Interviewer: What chemical problem does this site pose for a binder?

Designer: The target, a winged helix-turn-helix transcriptional regulator from Bacillota, offers a largely polar surface, with a proline and several threonines among charged side chains. A binder has to make up for the water it displaces from them. The structures and outcomes here are all predictions, with no measurements behind them.

Interviewer: The target sequence is: MTEQRAAIRRIMIAVNRIENIYEKISKELGVKANIIRLLYALDDGIPHSQKQICEEWLFPRTTLNTITKECVEKGYITLEQIPGKRREMNICLTEAGRSYARESLDKIYNAEETALEKASPNATMIDELENFCDELKIAFKV

The starting 70-residue minibinder is: SEMRELNSEIEDLDEAAMRLAGLDPDEDDYTSDELLAKVRERAAAGDPDAQVAAVLLEEAKRKSDYANSQ

Backbone model:
């Protein structure tokens, strides 16, 4: 196995380890994994379109539709029409949704901040990872 | 992981249904409810592609309900 192939394998294993950790935490917290992922995606103070959420957070359209309906029923989100787009809607946290998100995510956020501080990555790590994703997309022509 | 594979299956069903309905998964932003309503209307009018699309969306819903219960 080449040094280059070994490095690529280490990246892929790390991604899988991160995914597995979050799956375990979702079970321990007693919140459905998809609900936690949606709240996490929405908790940056910015309106998000359903298309954006599907693309950036890897929700299938049908899965997001189901989860947003549940969150609307529970009063955690509203769907707001995007100006100039009849069928596209922004997903917005309500005051109740923000409270529920913070309660659900507080332990996750604290652990993430602790892990990042302890790992103390090089300042360029995020840019390098994003650049690899961009080049991989180009190389696969996707 | 099991969840990643399930999401991929749901995405494939969603995209196939959109294409059968004459929509572009990369450009069109329909919810699955909106798409199902559209294809049911066309299926009732006799469009066989819409009939298949409705079946695919119903299967995607079943898989999504399972995923969301986990």

Suppose E11N, D28P and N68D are introduced into the binder. What happens to its binding?

Designer: It is predicted to weaken. In helix 3, N68 hydrogen-bonds to target N34 and rests against target I67, whereas D68 meets target K32 instead. N11 still touches target P60, and P28 leans on target R61. The pose shifts, costing binder D14 its hydrogen bonds to the target backbone. That may matter, but no single mutation can be blamed.

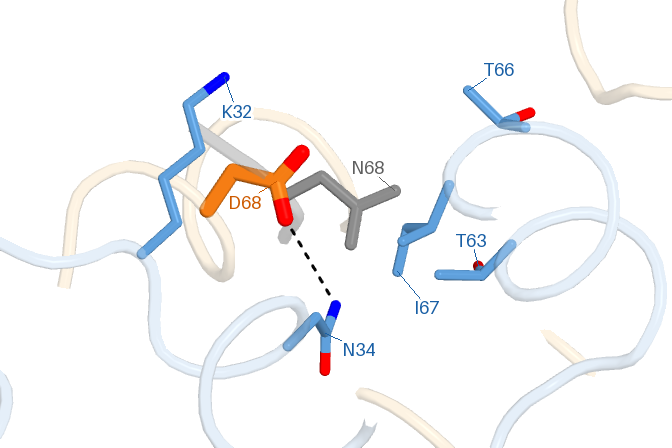
N68D is shown near target K32, N34 and I67, with the old side chain gray, the new one orange and target residues blue. These views use one predicted model apiece and draw its polar contacts as dashes; only those that persist from model to model count as bonds in the text.

Interviewer: Is the D14G, M18V mutant a better binder than the start?

Designer: No, it is predicted to be far poorer, and cannot be placed reliably. In helix 1, D14 hydrogen-bonds to target T62 and the backbone of target R61 and T62, while M18 lies against R61. Glycine removes the carboxylate, valine shortens the reach, and both may destabilize the helix.

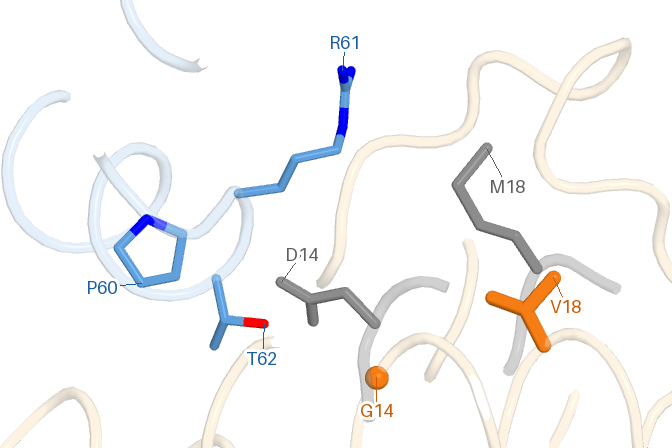
D14G and M18V are shown with target P60, R61 and T62.

Interviewer: Do E15D, D29L and E34D leave the target bound more firmly?

Designer: No, about as firmly, by prediction. D15 gains a salt bridge to target R61, and L29 removes a negative charge near target E88. However, D34 has no lasting contact, and binder R4 and S32 each lose a hydrogen bond, so the changes may cancel.

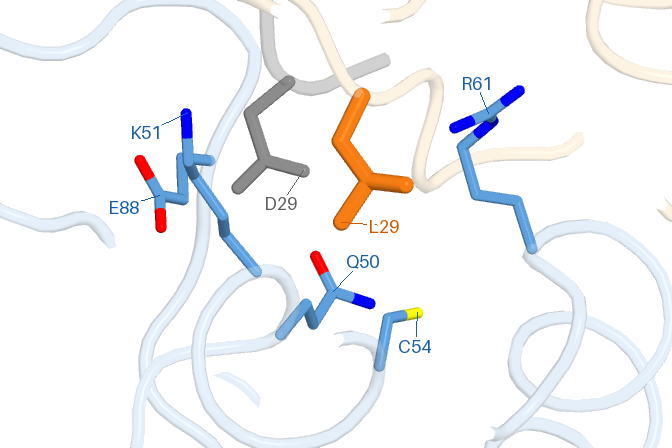
D29L is shown with target Q50, K51, R61 and E88.

Interviewer: Is the S1E, D29E mutant a stronger binder?

Designer: No, it is modelled as weaker, with an uncertain pose. S1 originally hydrogen-bonds to target E19 and E23, which would plausibly repel a glutamate. In the loop, D29E retains a negative charge at a position near target E88.

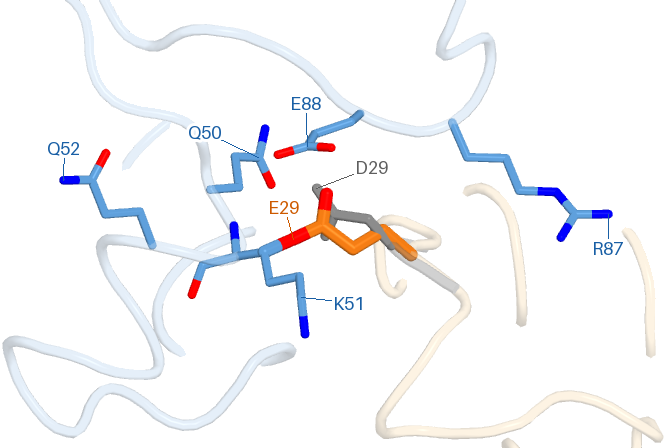
D29E is shown with target K51, R87 and E88.

Interviewer: Following S32M alone, how does the binder compare with the start?

Designer: It is expected to bind worse. In helix 2, S32 touches target T62 and hydrogen-bonds to target N65. Methionine lacks the hydroxyl, but without a dependable pose the cause is unclear.

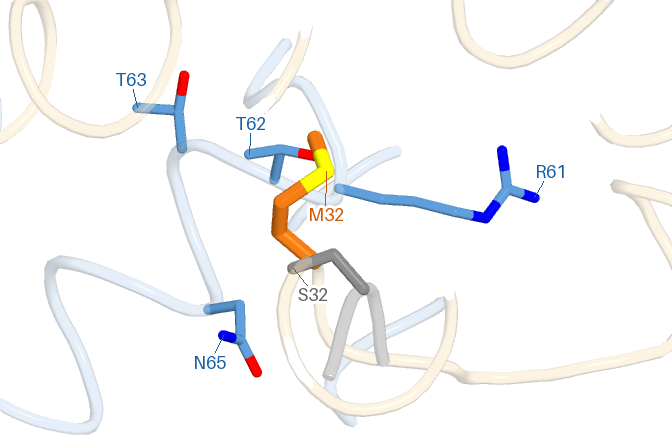
S32M is shown laid onto the earlier design's pose, beside target R61, T62 and N65.

Interviewer: Is the binder improved by K61N and S69A?

Designer: It appears so in the predictions, making this the best design so far. N61 touches target T62 as the lysine did, and position 69 still only grazes target K32. Binder N68 gains hydrogen bonds to target T66 and the backbone of target T63, although contacts with target N16 and K51 are lost elsewhere. Helix 3 may sit better. Both mutations carry forward.

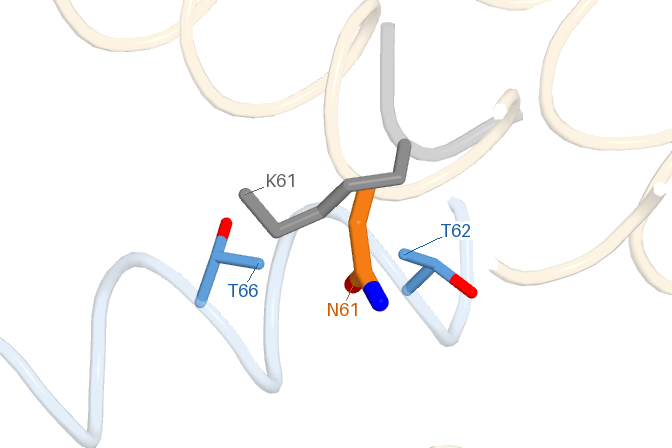
K61N is shown with target T62 and T66.

Interviewer: Suppose E11H, A50Y and A69S go into that design. What happens?

Designer: Probably little change in predicted binding, so they are not kept. H11 only brushes target P60, Y50 has no lasting target contact, and S69 remains peripheral. Binder E34 gains a salt bridge to target R87, while binder S32 swaps hydrogen-bond partners.

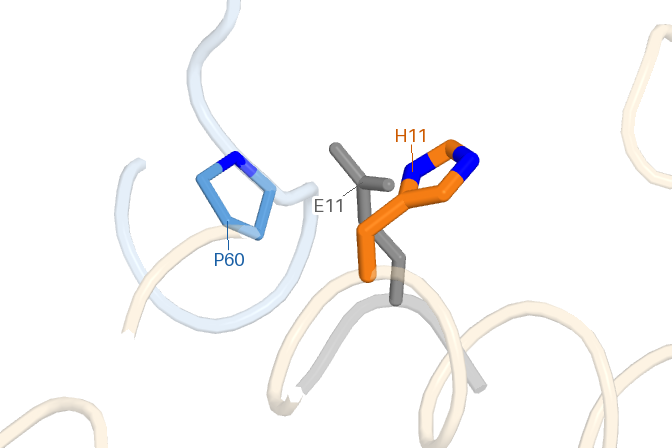
E11H is shown with target P60.

Interviewer: Is the R4E, E34D, A60S version better than the best design so far?

Designer: No, it is computed to be poorer. R4E turns a salt bridge with target E19 into a meeting of like charges, and the shorter D34 loses touch with target R87. S60 adds a hydrogen bond to target T62, apparently too little to compensate.

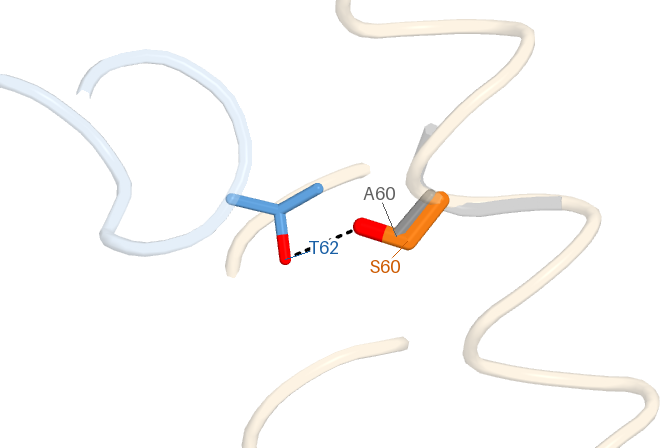
A60S is shown with target T62.

Interviewer: Does S32M, now alongside K61N and S69A, leave the target bound more firmly?

Designer: Yes, more firmly in the prediction, and it is kept. M32 gives up serine's hydrogen bond to target N65 but lies against target R61 and N65, while binder D14 gains packing with target T62. The same mutation hurts the starting design, so its value seems to depend on the changes in helix 3.

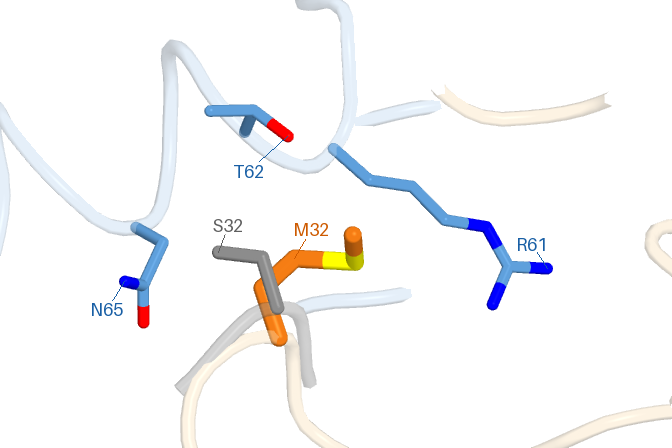
S32M is shown with target R61, T62 and N65.

Interviewer: Is the N7Y, M32Y mutant stronger?

Designer: No, it is predicted to be far weaker. Y7 keeps asparagine's contact with target P60, reaches target T63 and hydrogen-bonds to target N34. Y32 trades target R61 for T62. These contacts do not explain so large a drop, though the rings may be hard to accommodate.

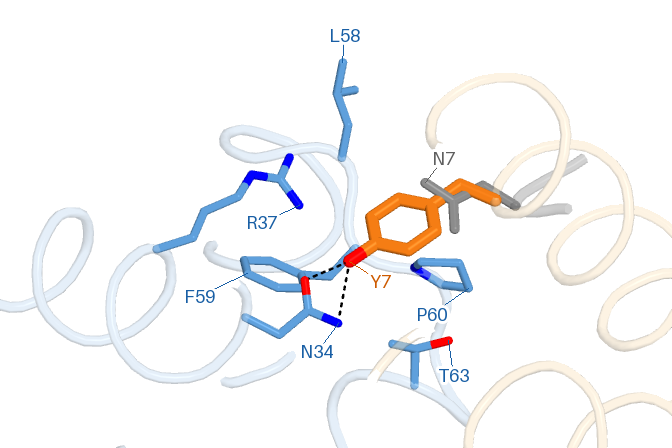
N7Y is shown with target N34, P60 and T63.

Interviewer: Following S1R, D14H and M18D, how does binding compare?

Designer: It is modelled as far worse. H14 still hydrogen-bonds to target R61 and T62, D18 replaces methionine's packing with a salt bridge to R61, and R1 skims target E23. But binder P25 and N68 each lose a hydrogen bond, and binder A60 leaves target T62. The new pairings may come at the expense of the surrounding fit.

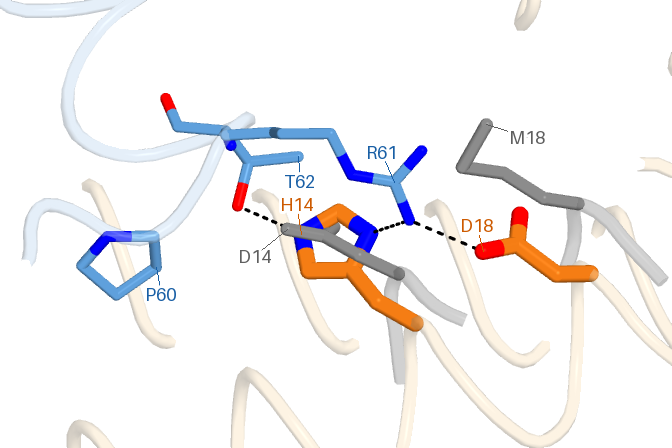
D14H and M18D are shown with target P60, R61 and T62.

Interviewer: Is the binder improved by L56S?

Designer: It appears not; predicted binding worsens greatly. Neither residue at this helix 3 position makes steady contact with the target, so the interface offers no explanation. An effect on the binder's own packing is possible.

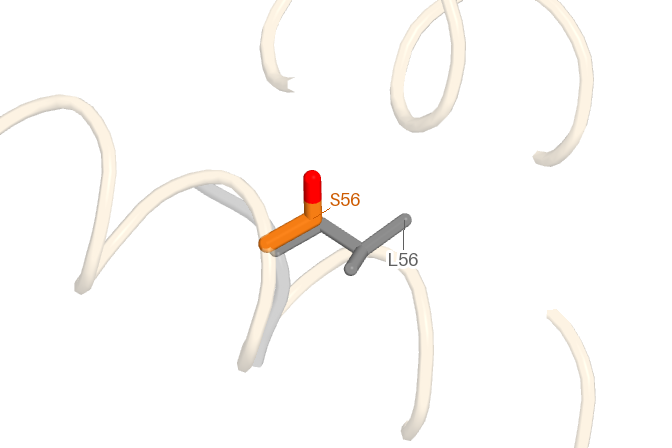
L56S is shown with no target residue close enough to draw.

Interviewer: Suppose N7L, P25D and A69D are introduced together. What happens?

Designer: Predicted binding weakens sharply, and no reliable pose emerges. Beforehand, N7 rests on target P60, the backbone of P25 hydrogen-bonds to target R61, and A69 grazes target K32. The new contacts are unknown, so the cause stays open.

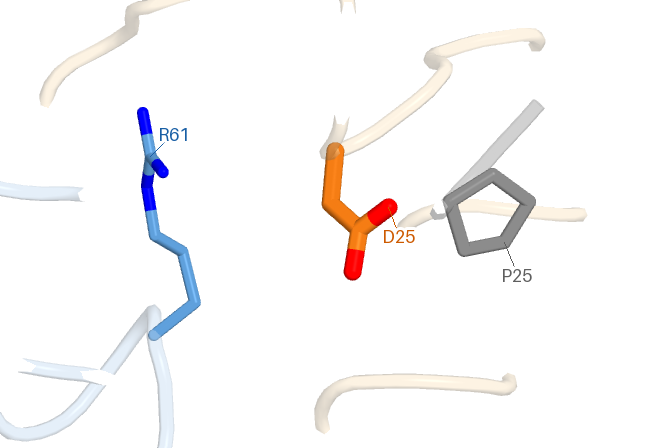
P25D is shown with target R61.

Interviewer: Is the D12S, T31D, L56S mutant a better binder than the best design so far?

Designer: Yes, it is expected to be better, and all three mutations carry forward. None of the new residues steadily touches the target. The old T31 only skims target Q50 and R87, and binder E11 and E34 actually lose packing, so contacts do not explain the gain. The effect of S56 seems to depend on the accompanying mutations.

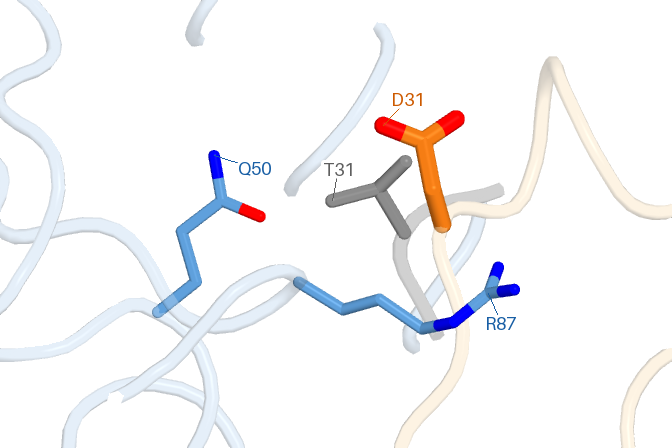
T31D is shown with target Q50 and R87.

Interviewer: Do the loop mutations P25L and D29N leave the target bound more firmly?

Designer: No, far less firmly in the model. L25 loses the backbone hydrogen bond to target R61, and binder N68 loses its bond to the backbone of target T63. N29 removes the like charge near target E88 but only brushes target R87. Together, the mutations may reshape the loop.

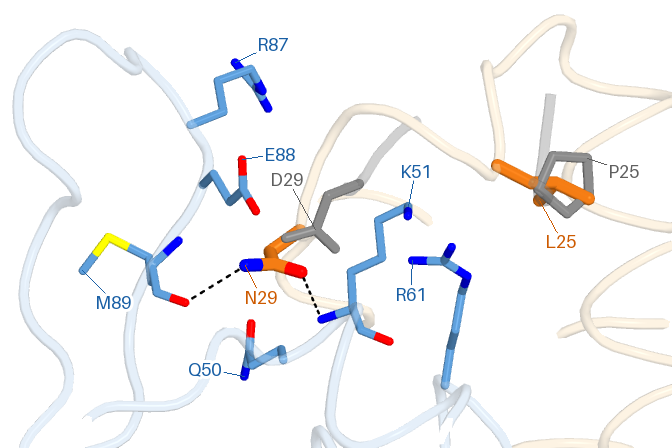
D29N and P25L are shown with target R61, R87 and E88, with the old binder laid onto the new pose.

Interviewer: Is the I10L mutant a stronger binder?

Designer: No, it is computed to be far weaker, and its placement is uncertain. In helix 1, I10 sits against target P60. Leucine is the same size but branches differently, which suggests that shape matters here.

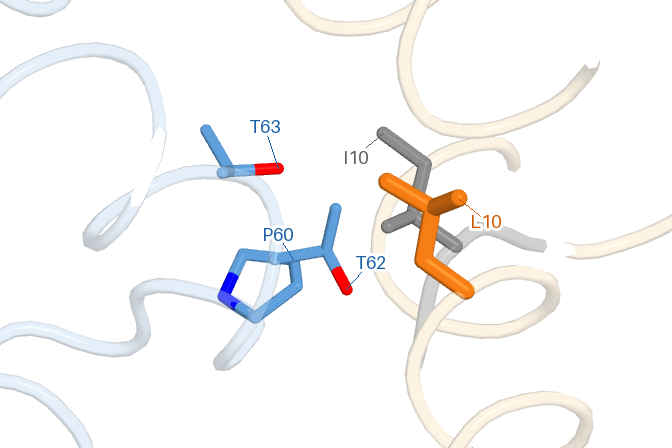
I10L is shown laid onto the earlier design's pose, beside target P60, T62 and T63.

Interviewer: Following P25L and R62E, how does the binder compare?

Designer: It is predicted to bind comparably, and neither mutation is kept. This time L25 retains the backbone hydrogen bond to target R61, so proline is not essential for it. Binder position 62, in helix 3, has no lasting target contact either way. New loop contacts with target K85 and R87 bring no net gain.

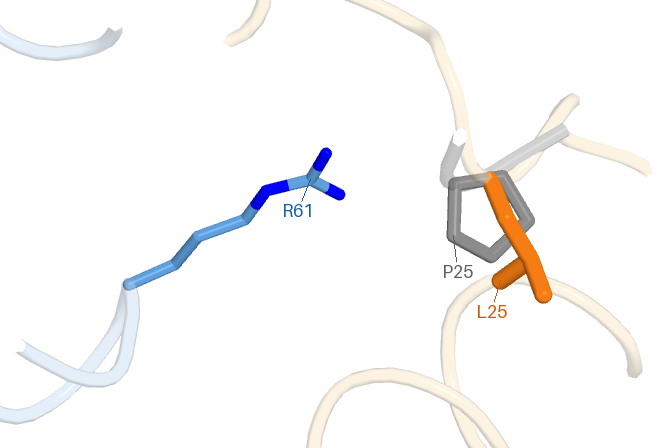
P25L is shown with target R61.

Interviewer: Which design is best overall?

Designer: The one carrying D12S, T31D, S32M, L56S, K61N and S69A. It is predicted to bind far better than the start, with a confidently modelled interface. Its sequence is: SEMRELNSEIESLDEAAMRLAGLDPDEDDYDMDELLAKVRERAAAGDPDAQVAAVSLEEANRKSDYANAQ

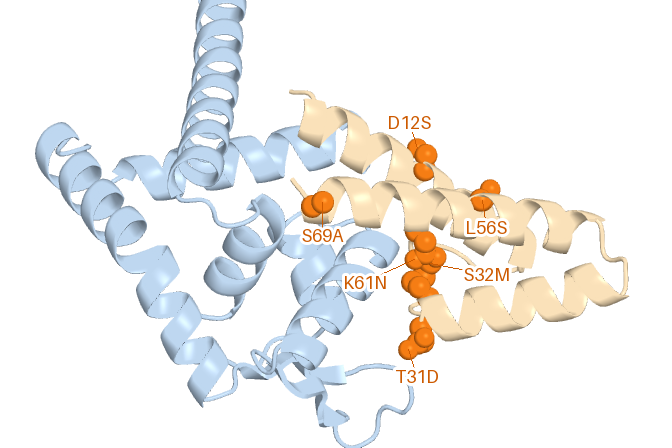
The final complex is shown with the target pale blue, the binder pale orange and side chains that differ from the start as orange spheres.

Interviewer: So what does this target want from a binder?

Designer: The predictions favor a close fit around target P60 through T63. On the binder, that means isoleucine at 10 against the proline, aspartate at 14 hydrogen-bonding to the target backbone, and flexible methionines at 18 and 32 along target R61, the latter helping once K61N and S69A are present. Small polar side chains, binder S64 and N68, hydrogen-bond to target T63. Around them, binder R4, D33 and E34 complement the charges of target E19, K69 and R87.

The predictions disfavor leucine at 10, as well as mutants that replace D14, put tyrosines at both 7 and 32, or face target E19 with an acid. Extra contacts alone promise no gain, and a mutation needs judging afresh whenever the surrounding design changes.